Redesigning a Minibinder Against a DeoR-Type Domain

The target is the HTH deoR-type domain-containing protein from Propionibacteriaceae, and the binder is a 72-residue minibinder.

Target sequence: MTRTPRRRKPRPAHPADPRTLARQLARQQEVLHVLLAQRGEPLAVDALAERLGVSERTVERDLERLRAARLPLRGRGGTGGGVWLDVSRARQPLRLDDDQVMALVLALDFLDADLPERLVQTREQLRNLLDEPSLF

Starting binder sequence: SRRRRGEVRMIFDITLFYNDDGLVVKVVVRVRPASASARPSAAEEARARRKALLLSELVLDLARFIEKRARQ

Folding the sequences together gives this model.
Amino acid sequence: MTRTPRRRKPRPAHPADPRTLARQLARQQEVLHVLLAQRGEPLAVDALAERLGVSERTVERDLERLRAARLPLRGRGGTGGGVWLDVSRARQPLRLDDDQVMALVLALDFLDADLPERLVQTREQLRNLLDEPSLF
Amino acid sequence: SRRRRGEVRMIFDITLFYNDDGLVVKVVVRVRPASASARPSAAEEARARRKALLLSELVLDLARFIEKRARQ
Repeated sequence: MTRTPRRRKPRPAHPADPRTLARQLARQQEVLHVLLAQRGEPLAVDALAERLGVSERTVERDLERLRAARLPLRGRGGTGGGVWLDVSRARQPLRLDDDQVMALVLALDFLDADLPERLVQTREQLRNLLDEPSLF
Repeated sequence: SRRRRGEVRMIFDITLFYNDDGLVVKVVVRVRPASASARPSAAEEARARRKALLLSELVLDLARFIEKRARQ
């Protein structure tokens, strides 16, 4: 009788080069997505770890990094507590549909400036996703 | 390339988080169907999440570019 945990590869294709840093940043985005979905309600660390498919210790390290970056994370420390985002430190969300995202992407072509290479690459990947034809 | 008629419309909510100095430190993009009754397929959801990730990276990179330019 065997149990085999499946490893998911949750990563989008970019950025390529600093692989450990990119993985850490992608996970930080996932943590923030989950906390935003809670709309300010506390979420226990074990529930967050379960949703992310990582250990509680990994989540705690991620939360420490986010607090060190001065993100407005709140938490009842220790047992029985949870974490949440203090949304009073966030600006109101800007709401865009696909057409408005494409308009933003296209508008960047008209900036009269030398854009950093990373920004140009991200723009092209997003443009390609927005224009992607049906694949089977 | 135009969007197919039957595709679920998605909304991207872009949230900027600032530090005490007023600088953007994170951009989070949440994606949801435009209609609460819409039932996107798993493929539509995965594609929308990939767009949201790239959009969050784009907006953060743009914020960094603007911050550098303002210092020059």

Everything below, structures and outcomes alike, comes from computer prediction; no binding has been measured in the laboratory.

The first candidate carries two replacements in the starting design, which serves as the first template: Val27 to Gln on strand 2 and Phe65 to Val near the end of helix 1. Computed binding stays about level, so the template is kept. Val27 has no steady contact with the target, and Gln27 only comes near the target's Gln29 and Leu32. Phe65 lies against the target's Leu115 and Pro116, while Val65 keeps only Pro116. The smaller side chain probably covers less of this greasy patch, though the prediction registers no clear cost.

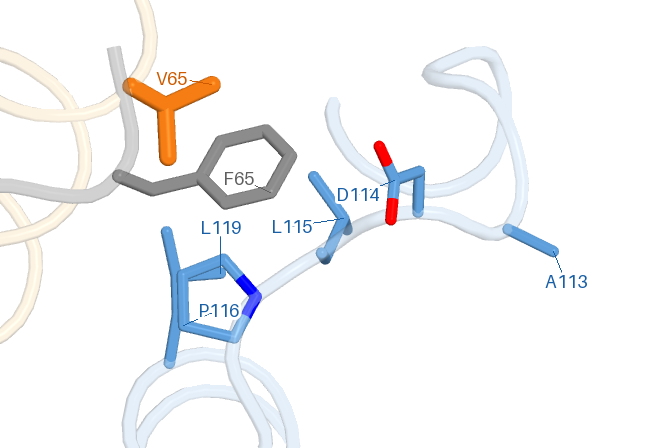
Phe65 to Val in the binder, with the old side chain in gray, the new one in orange and the target's Leu115, Pro116 and nearby residues in blue. The close-ups each come from a single predicted structure, whose polar contacts are dashed; a bond that most other predictions lack is treated as absent in the text.

Next come Val28 to Thr and Arg32 to Lys, both on strand 2. The modelled interaction is essentially unchanged, and neither replacement is carried forward. Val28 touches the target's Leu36, and Arg32 sits close to the target's Arg95, a pairing of like charges. Both contacts disappear, but the whole binder also shifts: its Phe17 loses the target's Leu36, Leu71 and Leu85, and its Arg30 moves near Arg95. With so much moving at once, the contacts do not show what either replacement does alone.

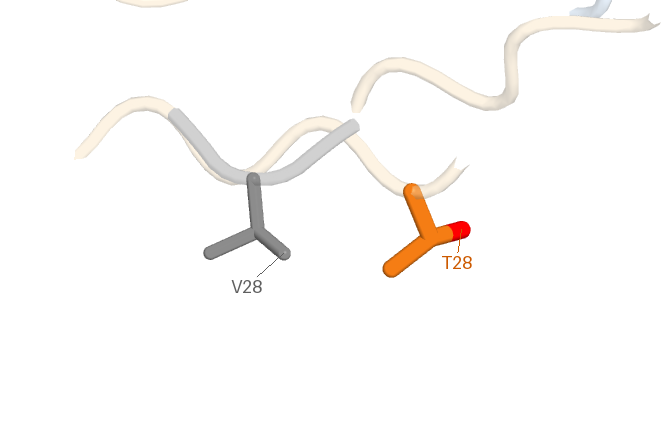
Val28 to Thr in the binder, with the old binder laid onto the new pose.

Another candidate pairs Phe12 to Ile, on strand 1, with Arg69 to Tyr, late in helix 1. Computed binding goes down by a large margin, and the template stands. In the template, Phe12 pairs backbone to backbone with the target's Leu96 and rests its ring on Val101, whereas Arg69 only comes near Ala113. The model finds no reliable pose for the new pair, so their contacts cannot be read. Ile is greasy but not aromatic, so losing the ring may matter, though Tyr69 could share the blame.

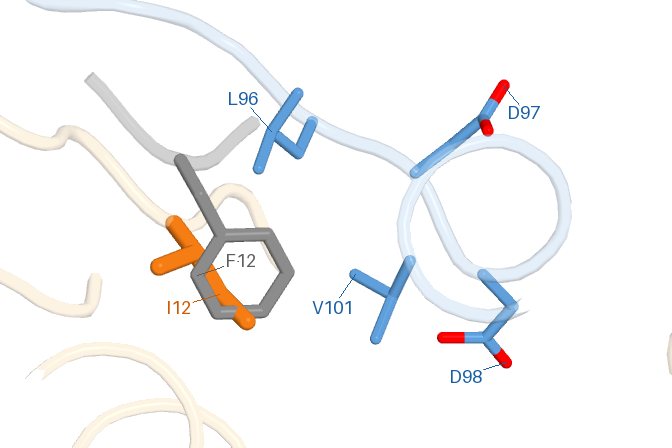
Phe12 to Ile in the binder, beside the target's Leu96, Asp97, Asp98 and Val101.

On helix 1, Glu57 becomes Ala and Leu58 becomes Met. This leaves the modelled interaction about as strong as before, and the template does not change. Residue 57 sits at the fringe of the target's Thr122 in both versions. Leu58 nestles against the target's Leu108, Leu119, Thr122 and Arg123; Met58 keeps all four and adds Leu104, Val105 and Leu126. Both side chains are hydrophobic, which probably explains why this pocket accepts either, but the extra contacts bring no visible gain.

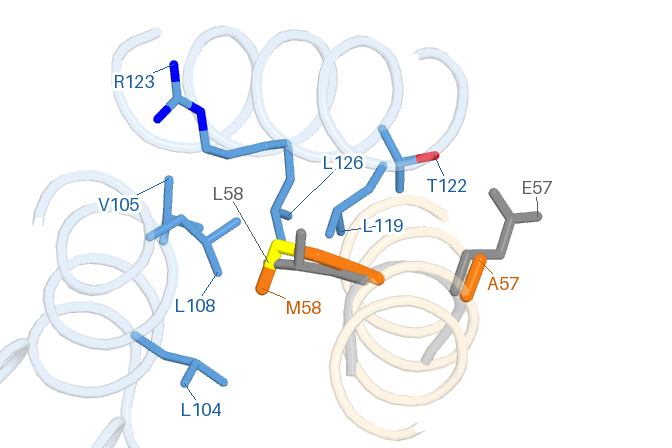
Leu58 to Met and Glu57 to Ala in the binder, with the old binder laid onto the new pose, near the target's Leu104, Leu108, Leu119 and Leu126.

The following candidate has Lys26 to Ala on strand 2 and Phe65 to Trp on helix 1. Computed binding goes up, and both replacements pass into the new template. Ala26 still touches the target's Leu71, as Lys26 did. Trp65 keeps Phe65's contacts with the target's Leu115 and Pro116 and extends to Leu111 and Asp114. Elsewhere, the binder's Arg4 gains a hydrogen bond to the backbone of Leu130, and its Leu53 meets Ala26 of the target. The larger aromatic surface of Trp is a likely contributor, but the two replacements were not separated.

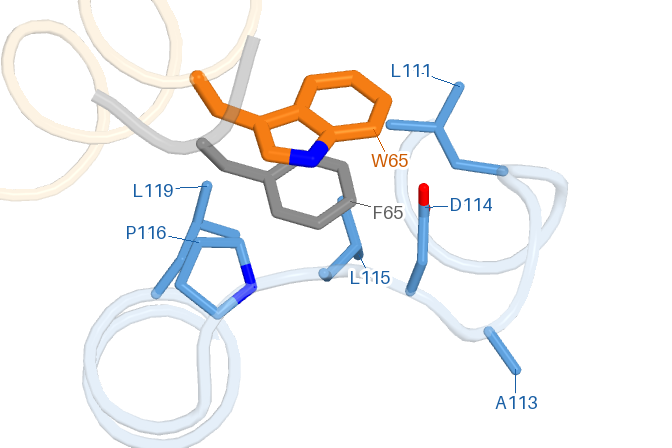
Phe65 to Trp in the binder, near the target's Leu111, Asp114, Leu115 and Pro116.

Against this new template, Arg30 to Pro on strand 2 is combined with Arg47 to Tyr on helix 1. The prediction barely moves, so neither is kept. Arg30 loses its contact with the target's His33. Arg47 makes hydrogen bonds to the backbone of the target's Leu129 and Glu132; Tyr47 retains the one to Leu129 and adds packing against Leu129, Leu135 and Phe136. Tyr can offer both a polar group and a ring, so new packing may offset the lost hydrogen bond.

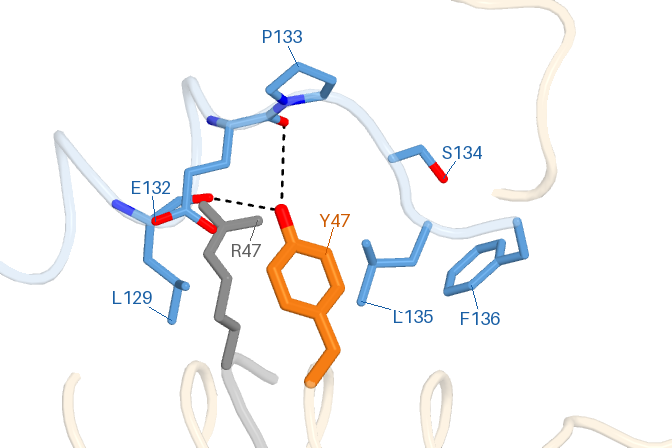
Arg47 to Tyr in the binder, near the target's Leu129, Glu132, Leu135 and Phe136.

Position 12 returns in a candidate with Phe12 to Gly, alongside Leu62 to Phe on helix 1. The modelled interaction becomes far weaker, and the template survives intact. Phe12 had its backbone pairing with the target's Leu96 and side-chain contacts with Asp98 and Val101; Leu62 had Leu108 and Leu119. No dependable pose emerges for the new version. Gly has no side chain with which to replace the ring, a plausible cause, but the bulkier Phe62 may also contribute.

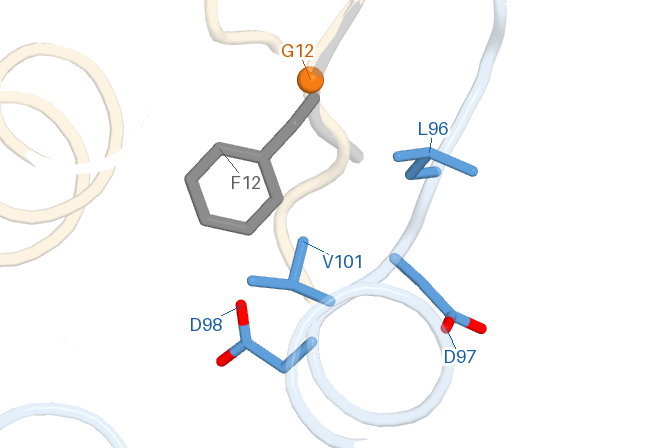
Phe12 to Gly in the binder, beside the target's Leu96, Asp97, Asp98 and Val101.

Arg4 to Gly, in the loop near the binder's start, and Leu53 to Ala, on helix 1, come together next. Computed binding is nearly the same, and the template keeps Arg4 and Leu53. Arg4 had made hydrogen bonds to the backbone of the target's Leu130, Asp131 and Glu132 and had touched Pro133, while Leu53 had met Ala26. All of that goes. The contacts alone would suggest a loss, so its absence is unexplained; these may be peripheral interactions that add little.

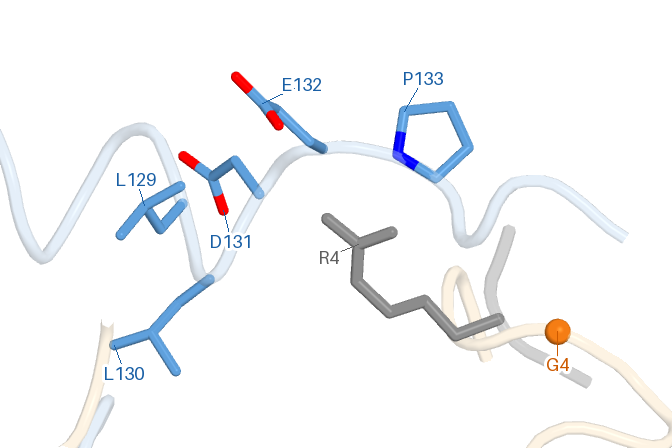
Arg4 to Gly in the binder, near the target's Leu130, Asp131, Glu132 and Pro133.

Three replacements make up another candidate: Arg9 to Val in a loop, Phe17 to Ala on strand 1 and Arg30 to Glu on strand 2. Overall, computed binding is little altered, and the template is retained. Arg9 loses its salt bridge with the target's Asp97, as expected when a charge is removed. Phe17's contacts with Leu36, Leu85 and Ala90 give way to a single one between Ala17 and Val87. Glu30 stays only loosely near His33. New contacts by the binder's Phe12, Asp13 and Tyr18 may balance these losses.

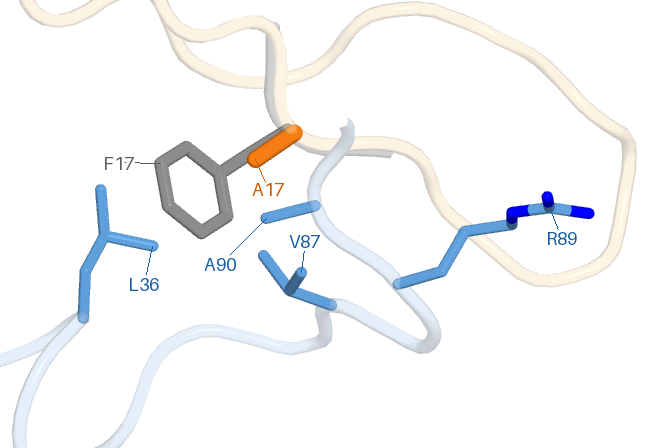
Phe17 to Ala in the binder, with the old binder laid onto the new pose, near the target's Leu36, Val87, Arg89 and Ala90.

Thr15 to Val on strand 1, Asn19 to His in the following loop and Lys51 to Arg on helix 1 form the next set. Computed binding goes down, and none is adopted. Yet the contacts look richer: Val15 touches the target's Pro93, His19 hydrogen-bonds with Arg70, and Arg51 keeps Lys51's salt bridge with Asp98 while adding hydrogen bonds to the backbone of Leu129 and Leu130. The contacts therefore do not explain the decline, and no single replacement can be blamed.

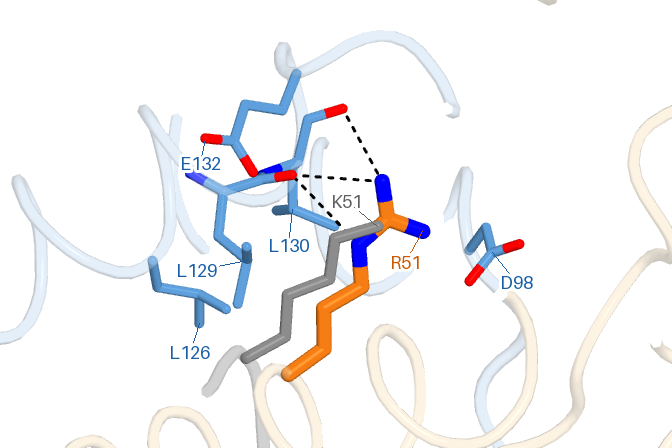
Lys51 to Arg in the binder, near the target's Asp98, Leu126, Leu129 and Leu130.

Asp13 to Ser on strand 1 joins Leu53 to Gln on helix 1. The modelled interaction holds steady, and the template remains as it was. Asp13 lies at the margin of the target's Pro93, Leu94 and Arg95, and Ser13 does the same. Leu53 touches the target's Ala26; Gln53 has no steady contact. Since Asp13 makes no firm salt bridge in this template, removing its charge may cost little.

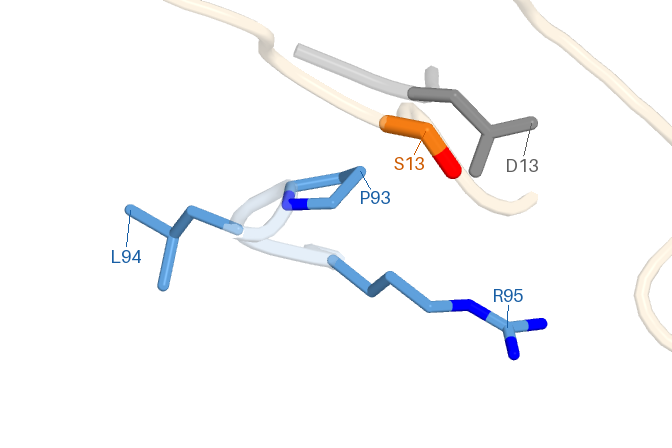
Asp13 to Ser in the binder, near the target's Pro93, Leu94 and Arg95.

A further candidate alters two neighboring helix 1 positions, with Leu55 to Ile and Leu58 to Asn. Computed binding falls sharply, and both leucines stay. Leu55 rests on the target's Val101 and Leu126, and Leu58 on Leu108, Leu119 and Arg123. The new version yields no trustworthy pose. Asn is polar, so it is probably a poor match for the greasy surroundings that accepted Met58 earlier, but the contribution of Ile55 remains unknown.

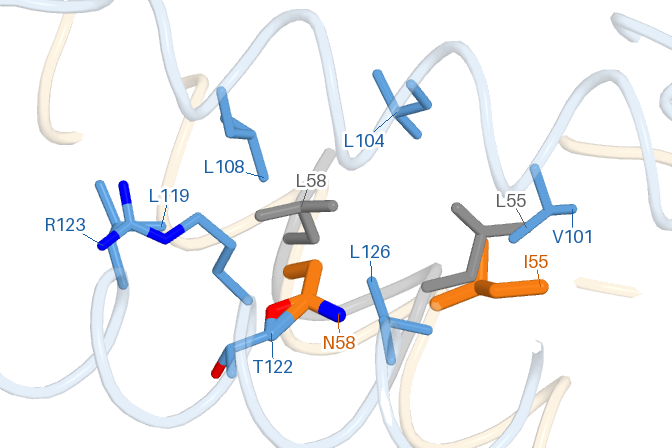
Leu58 to Asn and Leu55 to Ile in the binder, near the target's Val101, Leu108, Leu119 and Leu126.

Phe17 to Ile on strand 1 appears with Asn19 to Ser in the nearby loop. Computed binding goes up by a large margin, and both enter the template. Phe17 touched the target's Leu36, Leu85 and Ala90; Ile17 touches Pro72 and Leu85. Residue 19 stays at the edge of Arg70 and Arg89 either way. The binder's Asp20 gains a salt bridge with Arg74, though it also comes near the like-charged Asp86. That added charge pairing may help, but the contacts do not fully account for so large a rise.

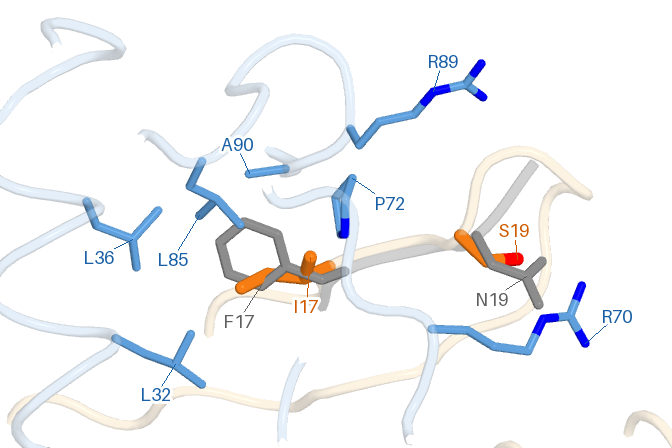
Phe17 to Ile and Asn19 to Ser in the binder, near the target's Leu36, Pro72, Leu85 and Ala90.

With that template, Arg2 to His in the leading loop is joined by Asp61 to Glu on helix 1. Computed binding hardly changes, and neither moves forward. Residue 2 has no steady target contact before or after. Glu61 preserves Asp61's salt bridge with the target's Arg118 and its contact with Leu119. Both acids carry the same negative charge, which likely explains the tolerance.

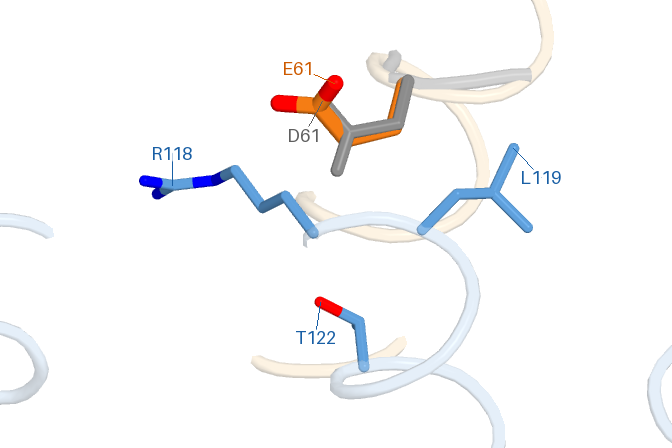
Asp61 to Glu in the binder, near the target's Arg118, Leu119 and Thr122.

Phe12 to Tyr and Ile14 to Val, both on strand 1, accompany Glu57 to Arg on helix 1. The modelled interaction gets stronger, and all three join the template. Tyr12 keeps the backbone pairing with the target's Leu96 and gains a hydrogen bond to Asp98, while Val14 preserves Ile14's contacts with Leu94 and Leu96. Arg57 forms hydrogen bonds with Thr122 and Gln125, despite lying near the like-charged Arg118. The added polar contacts may drive the gain, but the three shares cannot be divided.

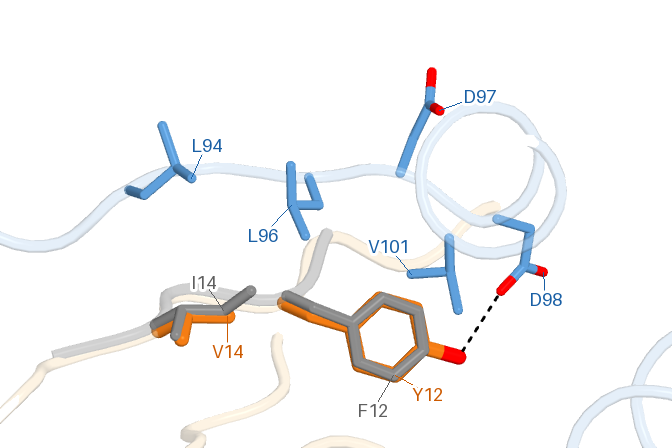
Phe12 to Tyr and Ile14 to Val in the binder, near the target's Leu94, Leu96, Asp97 and Asp98.

Leu16 to Gln on strand 1 and Glu45 to Ala on helix 1 follow. Computed binding is flat, and the template keeps its original residues. Position 16 pairs backbone to backbone with the target's Arg91 before and after, and residue 45 has no steady target contact in either version. Because neither side chain holds the target, a change in polarity probably matters little here.

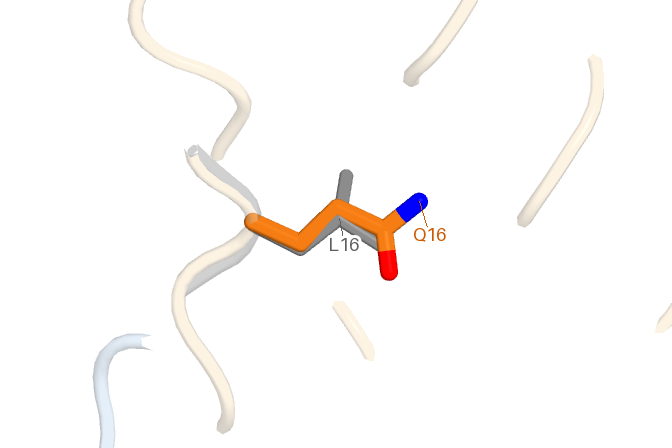
Leu16 to Gln in the binder.

Glu7 to Asp in a loop and Leu62 to Pro on helix 1 are combined in this candidate. Computed binding goes down, and the template is unchanged. Glu7 loses its contact with the target's Ser134, and Leu62 loses Leu108 and Leu119. The binder's Arg47 also drops its hydrogen bonds to the backbone of Leu129 and Glu132. Proline tends to disrupt a helix, so Pro62 is the likelier culprit, though Asp7 is not excluded.

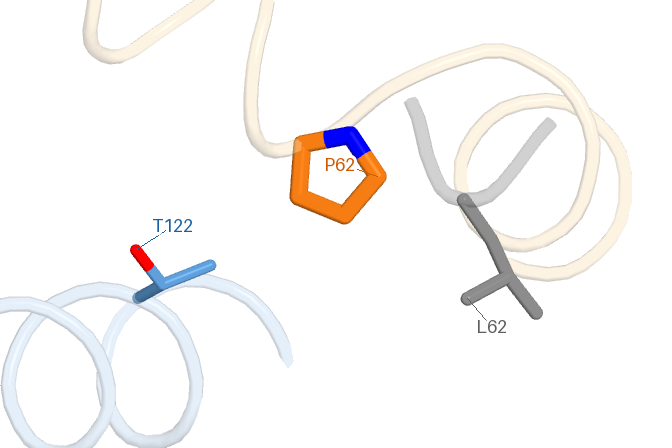
Leu62 to Pro in the binder, with the old binder laid onto the new pose, near the target's Thr122.

The best design overall is the template carrying Tyr12, Val14, Ile17, Ser19, Ala26, Arg57 and Trp65, whose computed binding is far above that of the starting design.

Final binder sequence: SRRRRGEVRMIYDVTLIYSDDGLVVAVVVRVRPASASARPSAAEEARARRKALLLSRLVLDLARWIEKRARQ

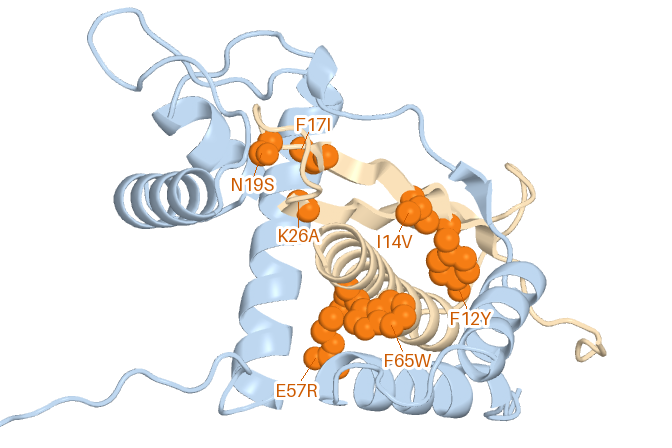
The whole final complex, with the target in pale blue, the binder in pale orange and the side chains that differ from the start as orange spheres.

Taken together, the predictions favor a binder that joins its first strand to the target's Leu94 to Leu96 stretch and lays a greasy helix across the target's helices. Position 12 appears to want an aromatic residue, and Tyr adds a hydrogen bond to Asp98; Ile and Gly there both coincide with large losses, each alongside another change. On the helix, residues 55, 58 and 62 supply hydrophobic contacts. Met is tolerated at 58, while Asn at 58 and Pro at 62 are best avoided, with some doubt because each had a partner. Position 65 suits a hydrophobic side chain: Val does about as well as Phe, and Trp comes with a gain.

Charge matters around this core. An acid at 61 faces the target's Arg118, with Asp and Glu equally acceptable, and Lys51 faces Asp98. Position 17 tolerates Ala and does best in the company of Ser19 when it is Ile. Positions 2, 16 and 45 seem free to vary, since their side chains do little at the interface. Finally, a longer list of contacts is not enough: the set with Val15, His19 and Arg51 gains several and is still predicted to bind less well.